# Mutating a minibinder against a tail assembly chaperone

The target was a tail assembly chaperone, or possibly one domain of it. The binding site lay mainly on helices, mixing hydrophobic side chains with charged ones, and extended into neighboring loops. The binder was a helical protein of 94 residues.

Target sequence: MATTRTSKAAAQAEDAAEEAVDEVWLKLQTENHIPPIVIKAPGHDVLTLVEPTKDQIDAWRNAKDVEAGERALFGDQFDLVHEIFDNKPVHIWENFNVMYLKHMFGTTGDDDLKG

Starting binder sequence: SVREKLALVRQAMNYALYVIVKYERGGPAGVSADDIQFAVDGINRLRELLREAETERVRQSVIRALELIRKYAGKFAGDPDMRRLADLAEEILN

Folding the sequences together gives this model.
Amino acid sequence: MATTRTSKAAAQAEDAAEEAVDEVWLKLQTENHIPPIVIKAPGHDVLTLVEPTKDQIDAWRNAKDVEAGERALFGDQFDLVHEIFDNKPVHIWENFNVMYLKHMFGTTGDDDLKG
Amino acid sequence: SVREKLALVRQAMNYALYVIVKYERGGPAGVSADDIQFAVDGINRLRELLREAETERVRQSVIRALELIRKYAGKFAGDPDMRRLADLAEEILN
């Protein structure tokens, strides 16, 4: 008899815990969301760079070479990034790199990395 | 090759800048001790690339990267870790 009352309370606690987990997951997904970088360069498909996952960042940090790191961060957009930027003056590539880091990992706006 | 060396310079610079921009977003709580060491490792890699530079183009690329790191980290020199990054870049430049 006591176990029946305890079992009902346990079921109610489990339902509340499930609901709380769903709320926490929703908050994690939506708070401080970083929107994709979208670049429409003349003559190219639209470049869309989504926020890298933790696994992509870890792969970038531990990459064996530059290409492996860039493939980790840019994913399926890697070839398009290089198609767009490889034939441009190097300062455009540098500007893109700074913008990417600030957008994904920093703040947008007032900071002047170029001086 | 020069192109390969320039890519290595950019990679090393980005390791440090990544940590500094994380600090800008989240302050001290936004960076770990492991992050700070990762940035230090990037700056020390720039030191090695400067010592190994065989062309003026690569040498200038490293100097430019270190100047940017010093400037950006220096904006937050009130924090000991950011000051450490700026001071390390300054040490290599001088």

All structures and binding outcomes here were computed rather than measured. Each step mutated the best design so far, called the incumbent, and was compared with it.

## Step 1: Y72V

Binder Y72, on helix 3, rested against target L113. With valine there, predicted affinity was higher, and Y72V entered the incumbent. V72 touched both D112 and L113 of the target, while binder V21 also reached L113 and binder E24 stopped packing against target T107. The smaller side chain may have let the target's C-terminal tail settle closer.

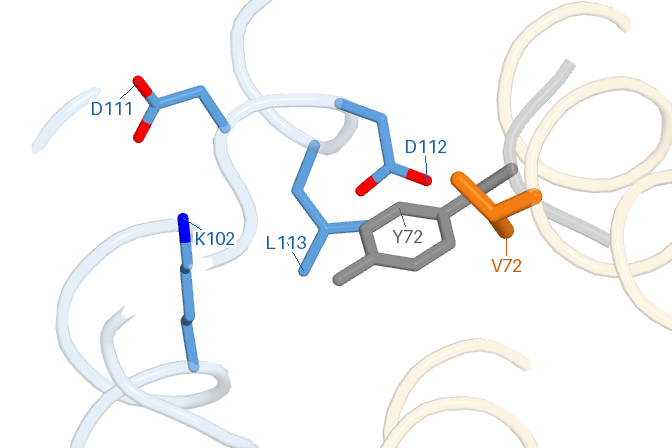
Y72V beside target K102, D111, D112 and L113, with the old side chain gray, the new one orange and target residues blue. These views use one predicted model apiece and draw its polar contacts as dashes; a bond that most other predictions lack is treated as absent in the text.

## Step 2: F38Q

On helix 2, binder F38 lay against target R61. Glutamine was predicted to be strongly deleterious. No reliable binding mode emerged, suggesting that a flexible amide could not replace the flat surface an aromatic ring offers arginine.

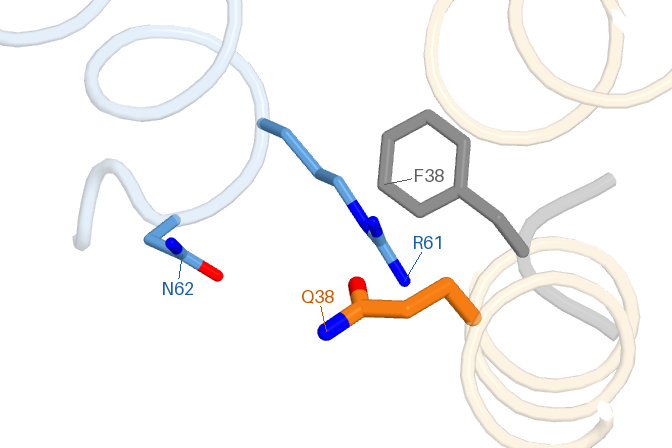
F38Q with target R61 and N62.

## Step 3: K75H

Binder K75, on helix 3, formed salt bridges with target D110 and D112. Predicted affinity decreased sharply with histidine. H75 packed against D112 and hydrogen-bonded to it, but both salt bridges were gone. Being shorter and mostly uncharged, histidine probably suited this acidic stretch less well.

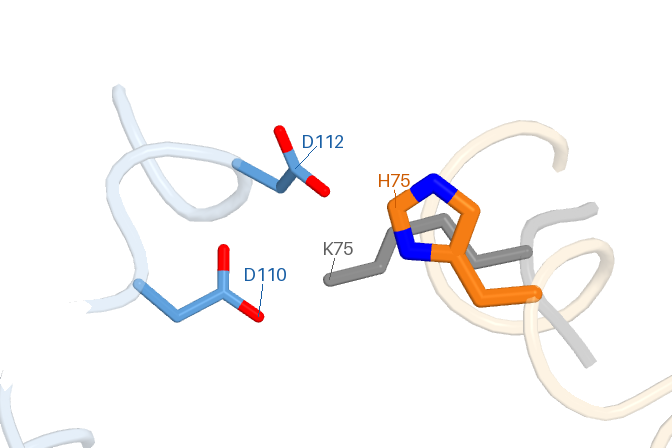
K75H near target D110 and D112.

## Step 4: V72A

Binder V72 contacted target D112 and L113. Trimming it to alanine was predicted to be neutral, so the incumbent kept valine. A72 had no consistent partner, although binder R10 gained a salt bridge to target E70 and binder F38 reached target W60. Either valine's contacts mattered little or these gains offset their loss.

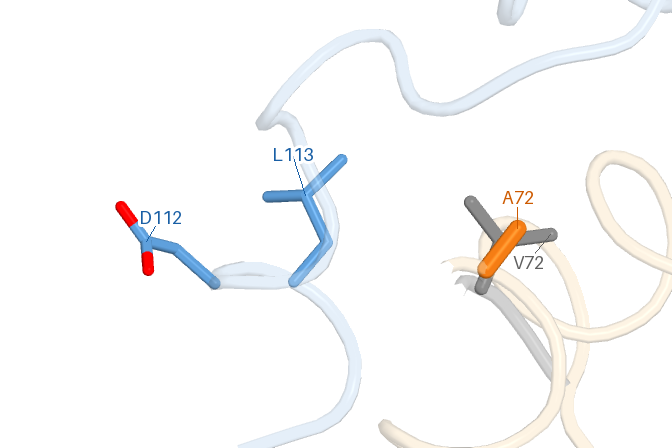
V72A alongside target D112 and L113.

## Step 5: V72K

The same binder valine, next to target D112 and L113, was changed to lysine. This variant was far inferior by the score. It could not be placed confidently on the target, despite the acidic residues nearby. Taken with tyrosine, valine and alanine, the result suggested a preference for small, nonpolar side chains here.

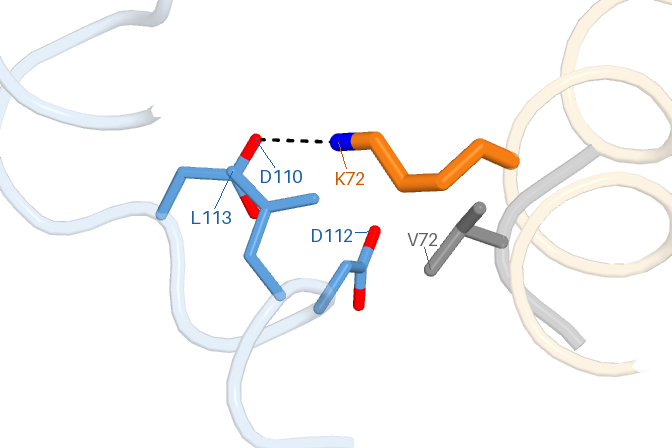
V72K with target D110, D112 and L113.

## Step 6: R64H

Binder R64, on helix 3, made a salt bridge with target E94. Histidine was predicted to diminish binding greatly. H64 touched target G115 instead. Elsewhere, binder E24 hydrogen-bonded to target T107 and binder K71 paired with target D112, but these gains apparently failed to make up for the lost charge pair.

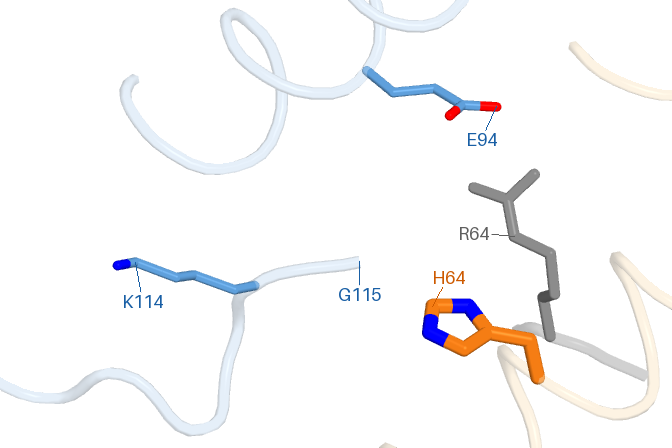
R64H among target E94, K114 and G115.

## Step 7: L17R

Binder L17, on helix 1, packed against target L101. With arginine, predicted affinity was much lower. The modelled complex became uncertain, plausibly because a charged group was pushed against a hydrophobic patch.

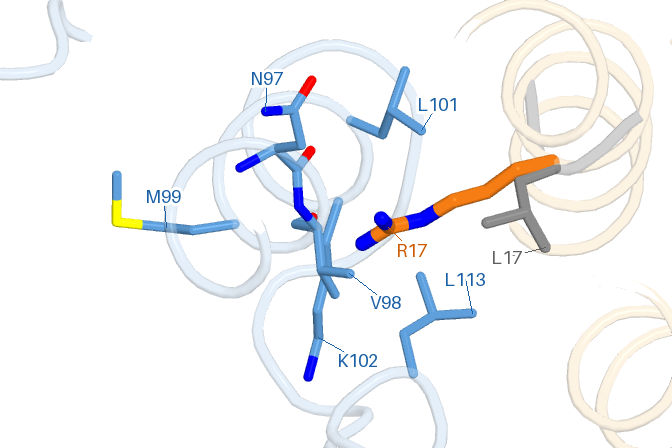
L17R overlaid on the incumbent's pose, near target N97, V98, L101 and K102.

## Step 8: Y18S

Binder Y18, also on helix 1, nestled among target I57, W60, R61 and F105. Serine caused a large decrease in predicted affinity. No dependable pose remained. Serine retained a hydroxyl but presumably left the space occupied by the ring empty.

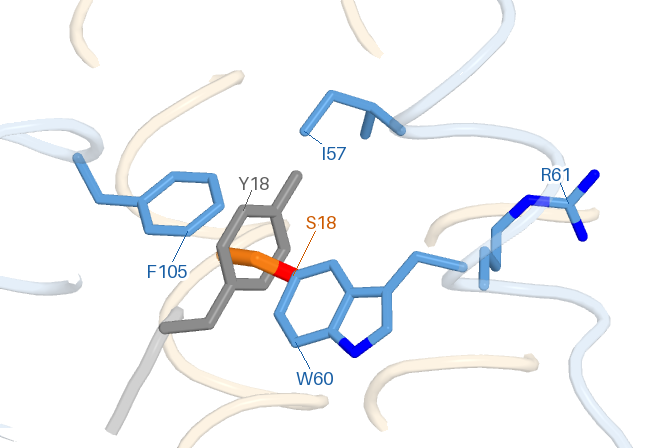
Y18S amid target I57, W60, R61 and F105.

## Step 9: L17P

Proline replaced binder L17, the neighbor of target L101. The mutation was predicted to be severely deleterious. Its placement on the target was unresolved. Like arginine, proline probably sacrificed the snug leucine contact, and its lack of a backbone NH may also have disrupted helix 1.

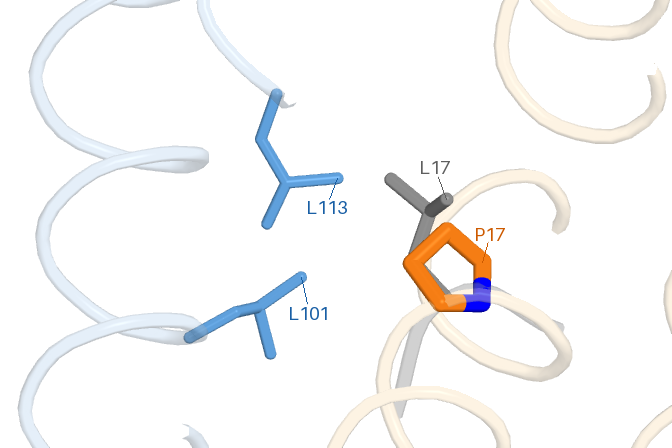
L17P superimposed on the incumbent's pose, beside target L101 and L113.

## Step 10: Y18V

Binder Y18, in contact with target I57, W60, R61 and F105, was next changed to valine. Predicted affinity was far lower. Again there was no trustworthy pose. Together with serine, this implied that the pocket needed a large, probably aromatic side chain, and that hydrophobicity alone was insufficient.

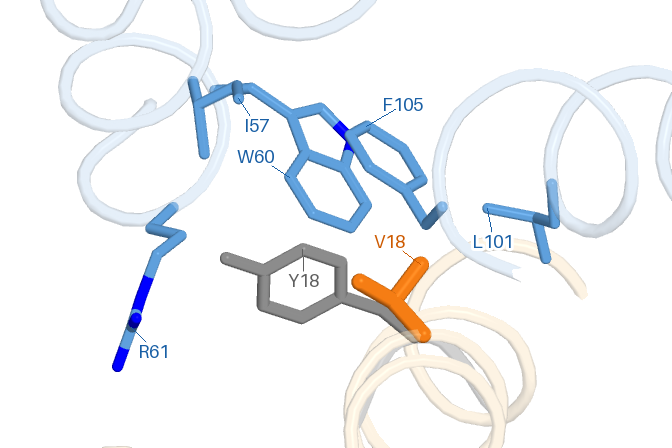
Y18V laid over the incumbent's pose, with target I57, W60, R61 and F105.

## Step 11: D35T

On helix 2, binder D35 formed a salt bridge with target R61. Threonine was predicted to diminish binding substantially. The binding mode became unclear. Binder D34 also paired with R61 in the starting design, but binder K22 placed a positive charge nearby, so both aspartates may have been needed.

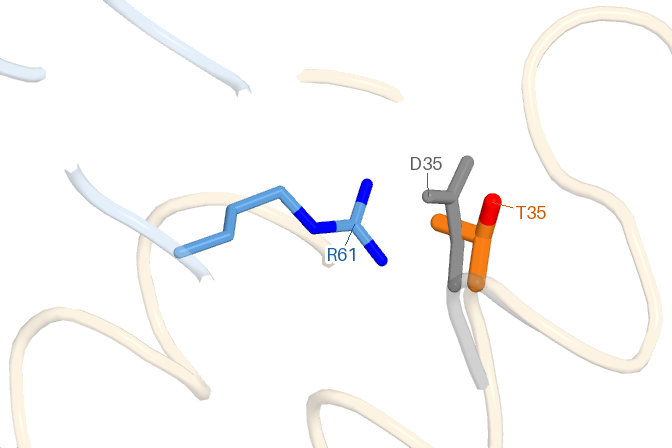
D35T mapped onto the incumbent's pose, next to target R61.

## Step 12: L8Y

Binder L8, on helix 1, only grazed target V66. The tyrosine variant was inferior by the score. Y8 did pack against V66, so the contacts did not explain the decline. A fuller contact was no guarantee of higher predicted affinity.

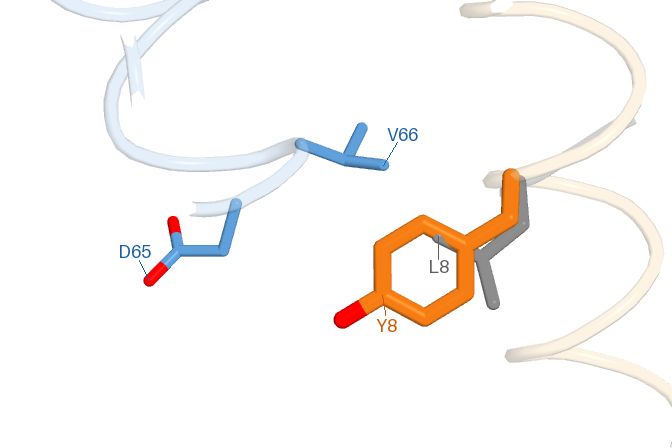
L8Y near target D65 and V66.

## Step 13: Q11I

Binder Q11, a turn further along helix 1, leaned on target V66. Predicted affinity decreased steeply with isoleucine. No convincing pose was found, even though isoleucine might seem a natural partner for valine. Its branched shape or lack of a polar tip may have been responsible.

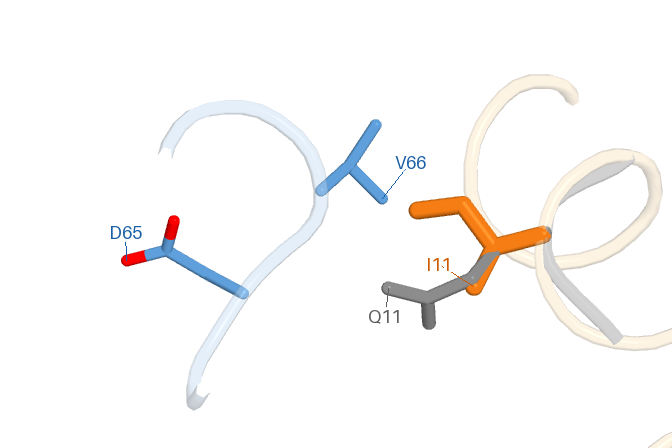
Q11I placed on the incumbent's pose, by target D65 and V66.

## Step 14: Y15E

Binder Y15, on helix 1, packed against target W60. Glutamate was predicted to be highly deleterious. The binder's position became uncertain, probably because a carboxylate was a poor substitute for a ring against tryptophan.

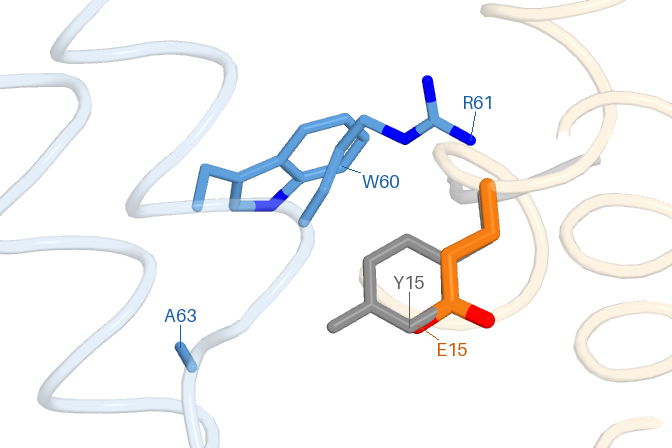
Y15E with target W60, R61 and A63.

## Step 15: M13R

Binder M13, on helix 1, had no lasting contact with the target. Arginine was predicted to boost binding, and M13R joined Y72V in the incumbent. R13 formed a salt bridge with target E94, and binder R25 gained packing against target T107. The long, positive side chain likely helped by engaging an acid from a previously idle position.

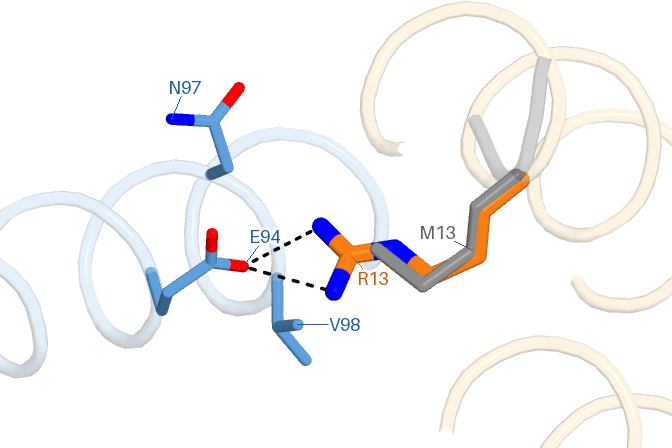
M13R facing target E94, N97 and V98.

## Step 16: V21F

Binder V21, on helix 1, touched target F105, G106 and L113. Predicted affinity increased with phenylalanine, and the mutation was carried forward. F21 kept F105 and G106, gave up L113, and reached L101 and K102. The larger ring probably covered this surface more completely.

Binder E24 also packed against target T107 and hydrogen-bonded to its backbone. Meanwhile, binder R10, R25 and V72 lost their packing against target E94, T107 and L113, respectively.

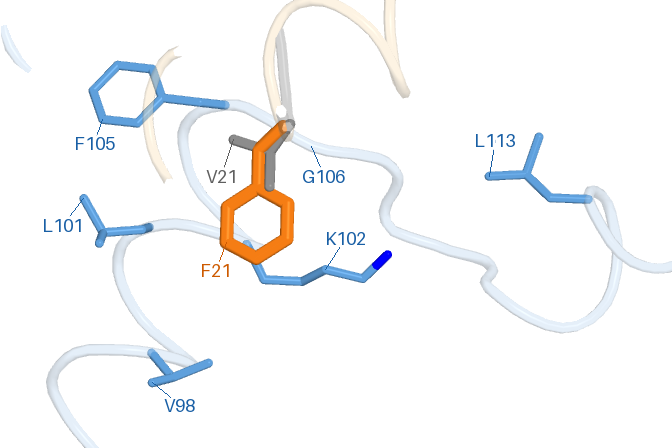
V21F among target L101, K102, F105, G106 and L113.

## The resulting design: M13R/V21F/Y72V

The best design overall combined these mutations. Its predicted affinity was far higher than that of the starting binder, and its interface was modelled with confidence.

Final binder sequence: SVREKLALVRQARNYALYVIFKYERGGPAGVSADDIQFAVDGINRLRELLREAETERVRQSVIRALELIRKVAGKFAGDPDMRRLADLAEEILN

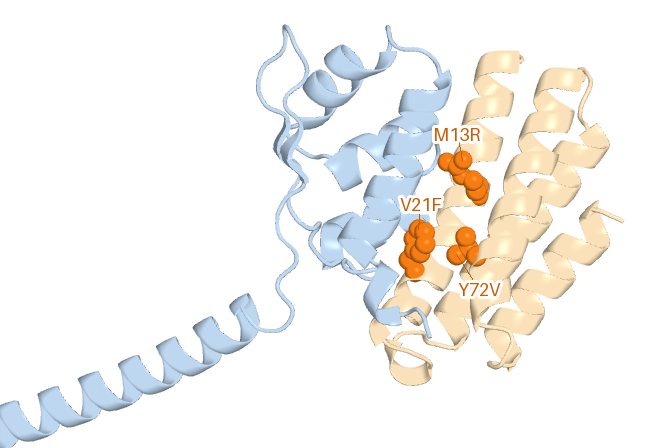
The final complex, with the target pale blue, the binder pale orange and the mutated side chains as orange spheres.

## What the predictions favored at this target

Binder helix 1 carried most of the interface. The predictions favored aromatic rings at position 15 against target W60, at 18 among I57, W60, R61 and F105, and at 21 over L101, K102, F105 and G106. Leucine suited position 17 against target L101, and glutamine suited 11 beside V66. Binder N14 hydrogen-bonded to target N97, and binder R25 to the backbone from H103 to G106, but neither was varied.

Around this core, the predictions favored complementary charges: aspartate at binder position 35 for target R61, supported by phenylalanine at 38, and arginine at 13 for target E94. Binder R64 and K75 were also preferred to histidine, although their salt bridges were absent from the final model. Position 72 did best with valine or alanine.

The changes to avoid, by these predictions, were shrinking binder Y18, replacing Y15 or F38 with nonaromatic polar residues, removing established salt bridges, and introducing charge at 17 or 72 or proline at 17. Tyrosine at 8 and isoleucine at 11 were also disfavored, despite the hydrophobic target V66 beside them.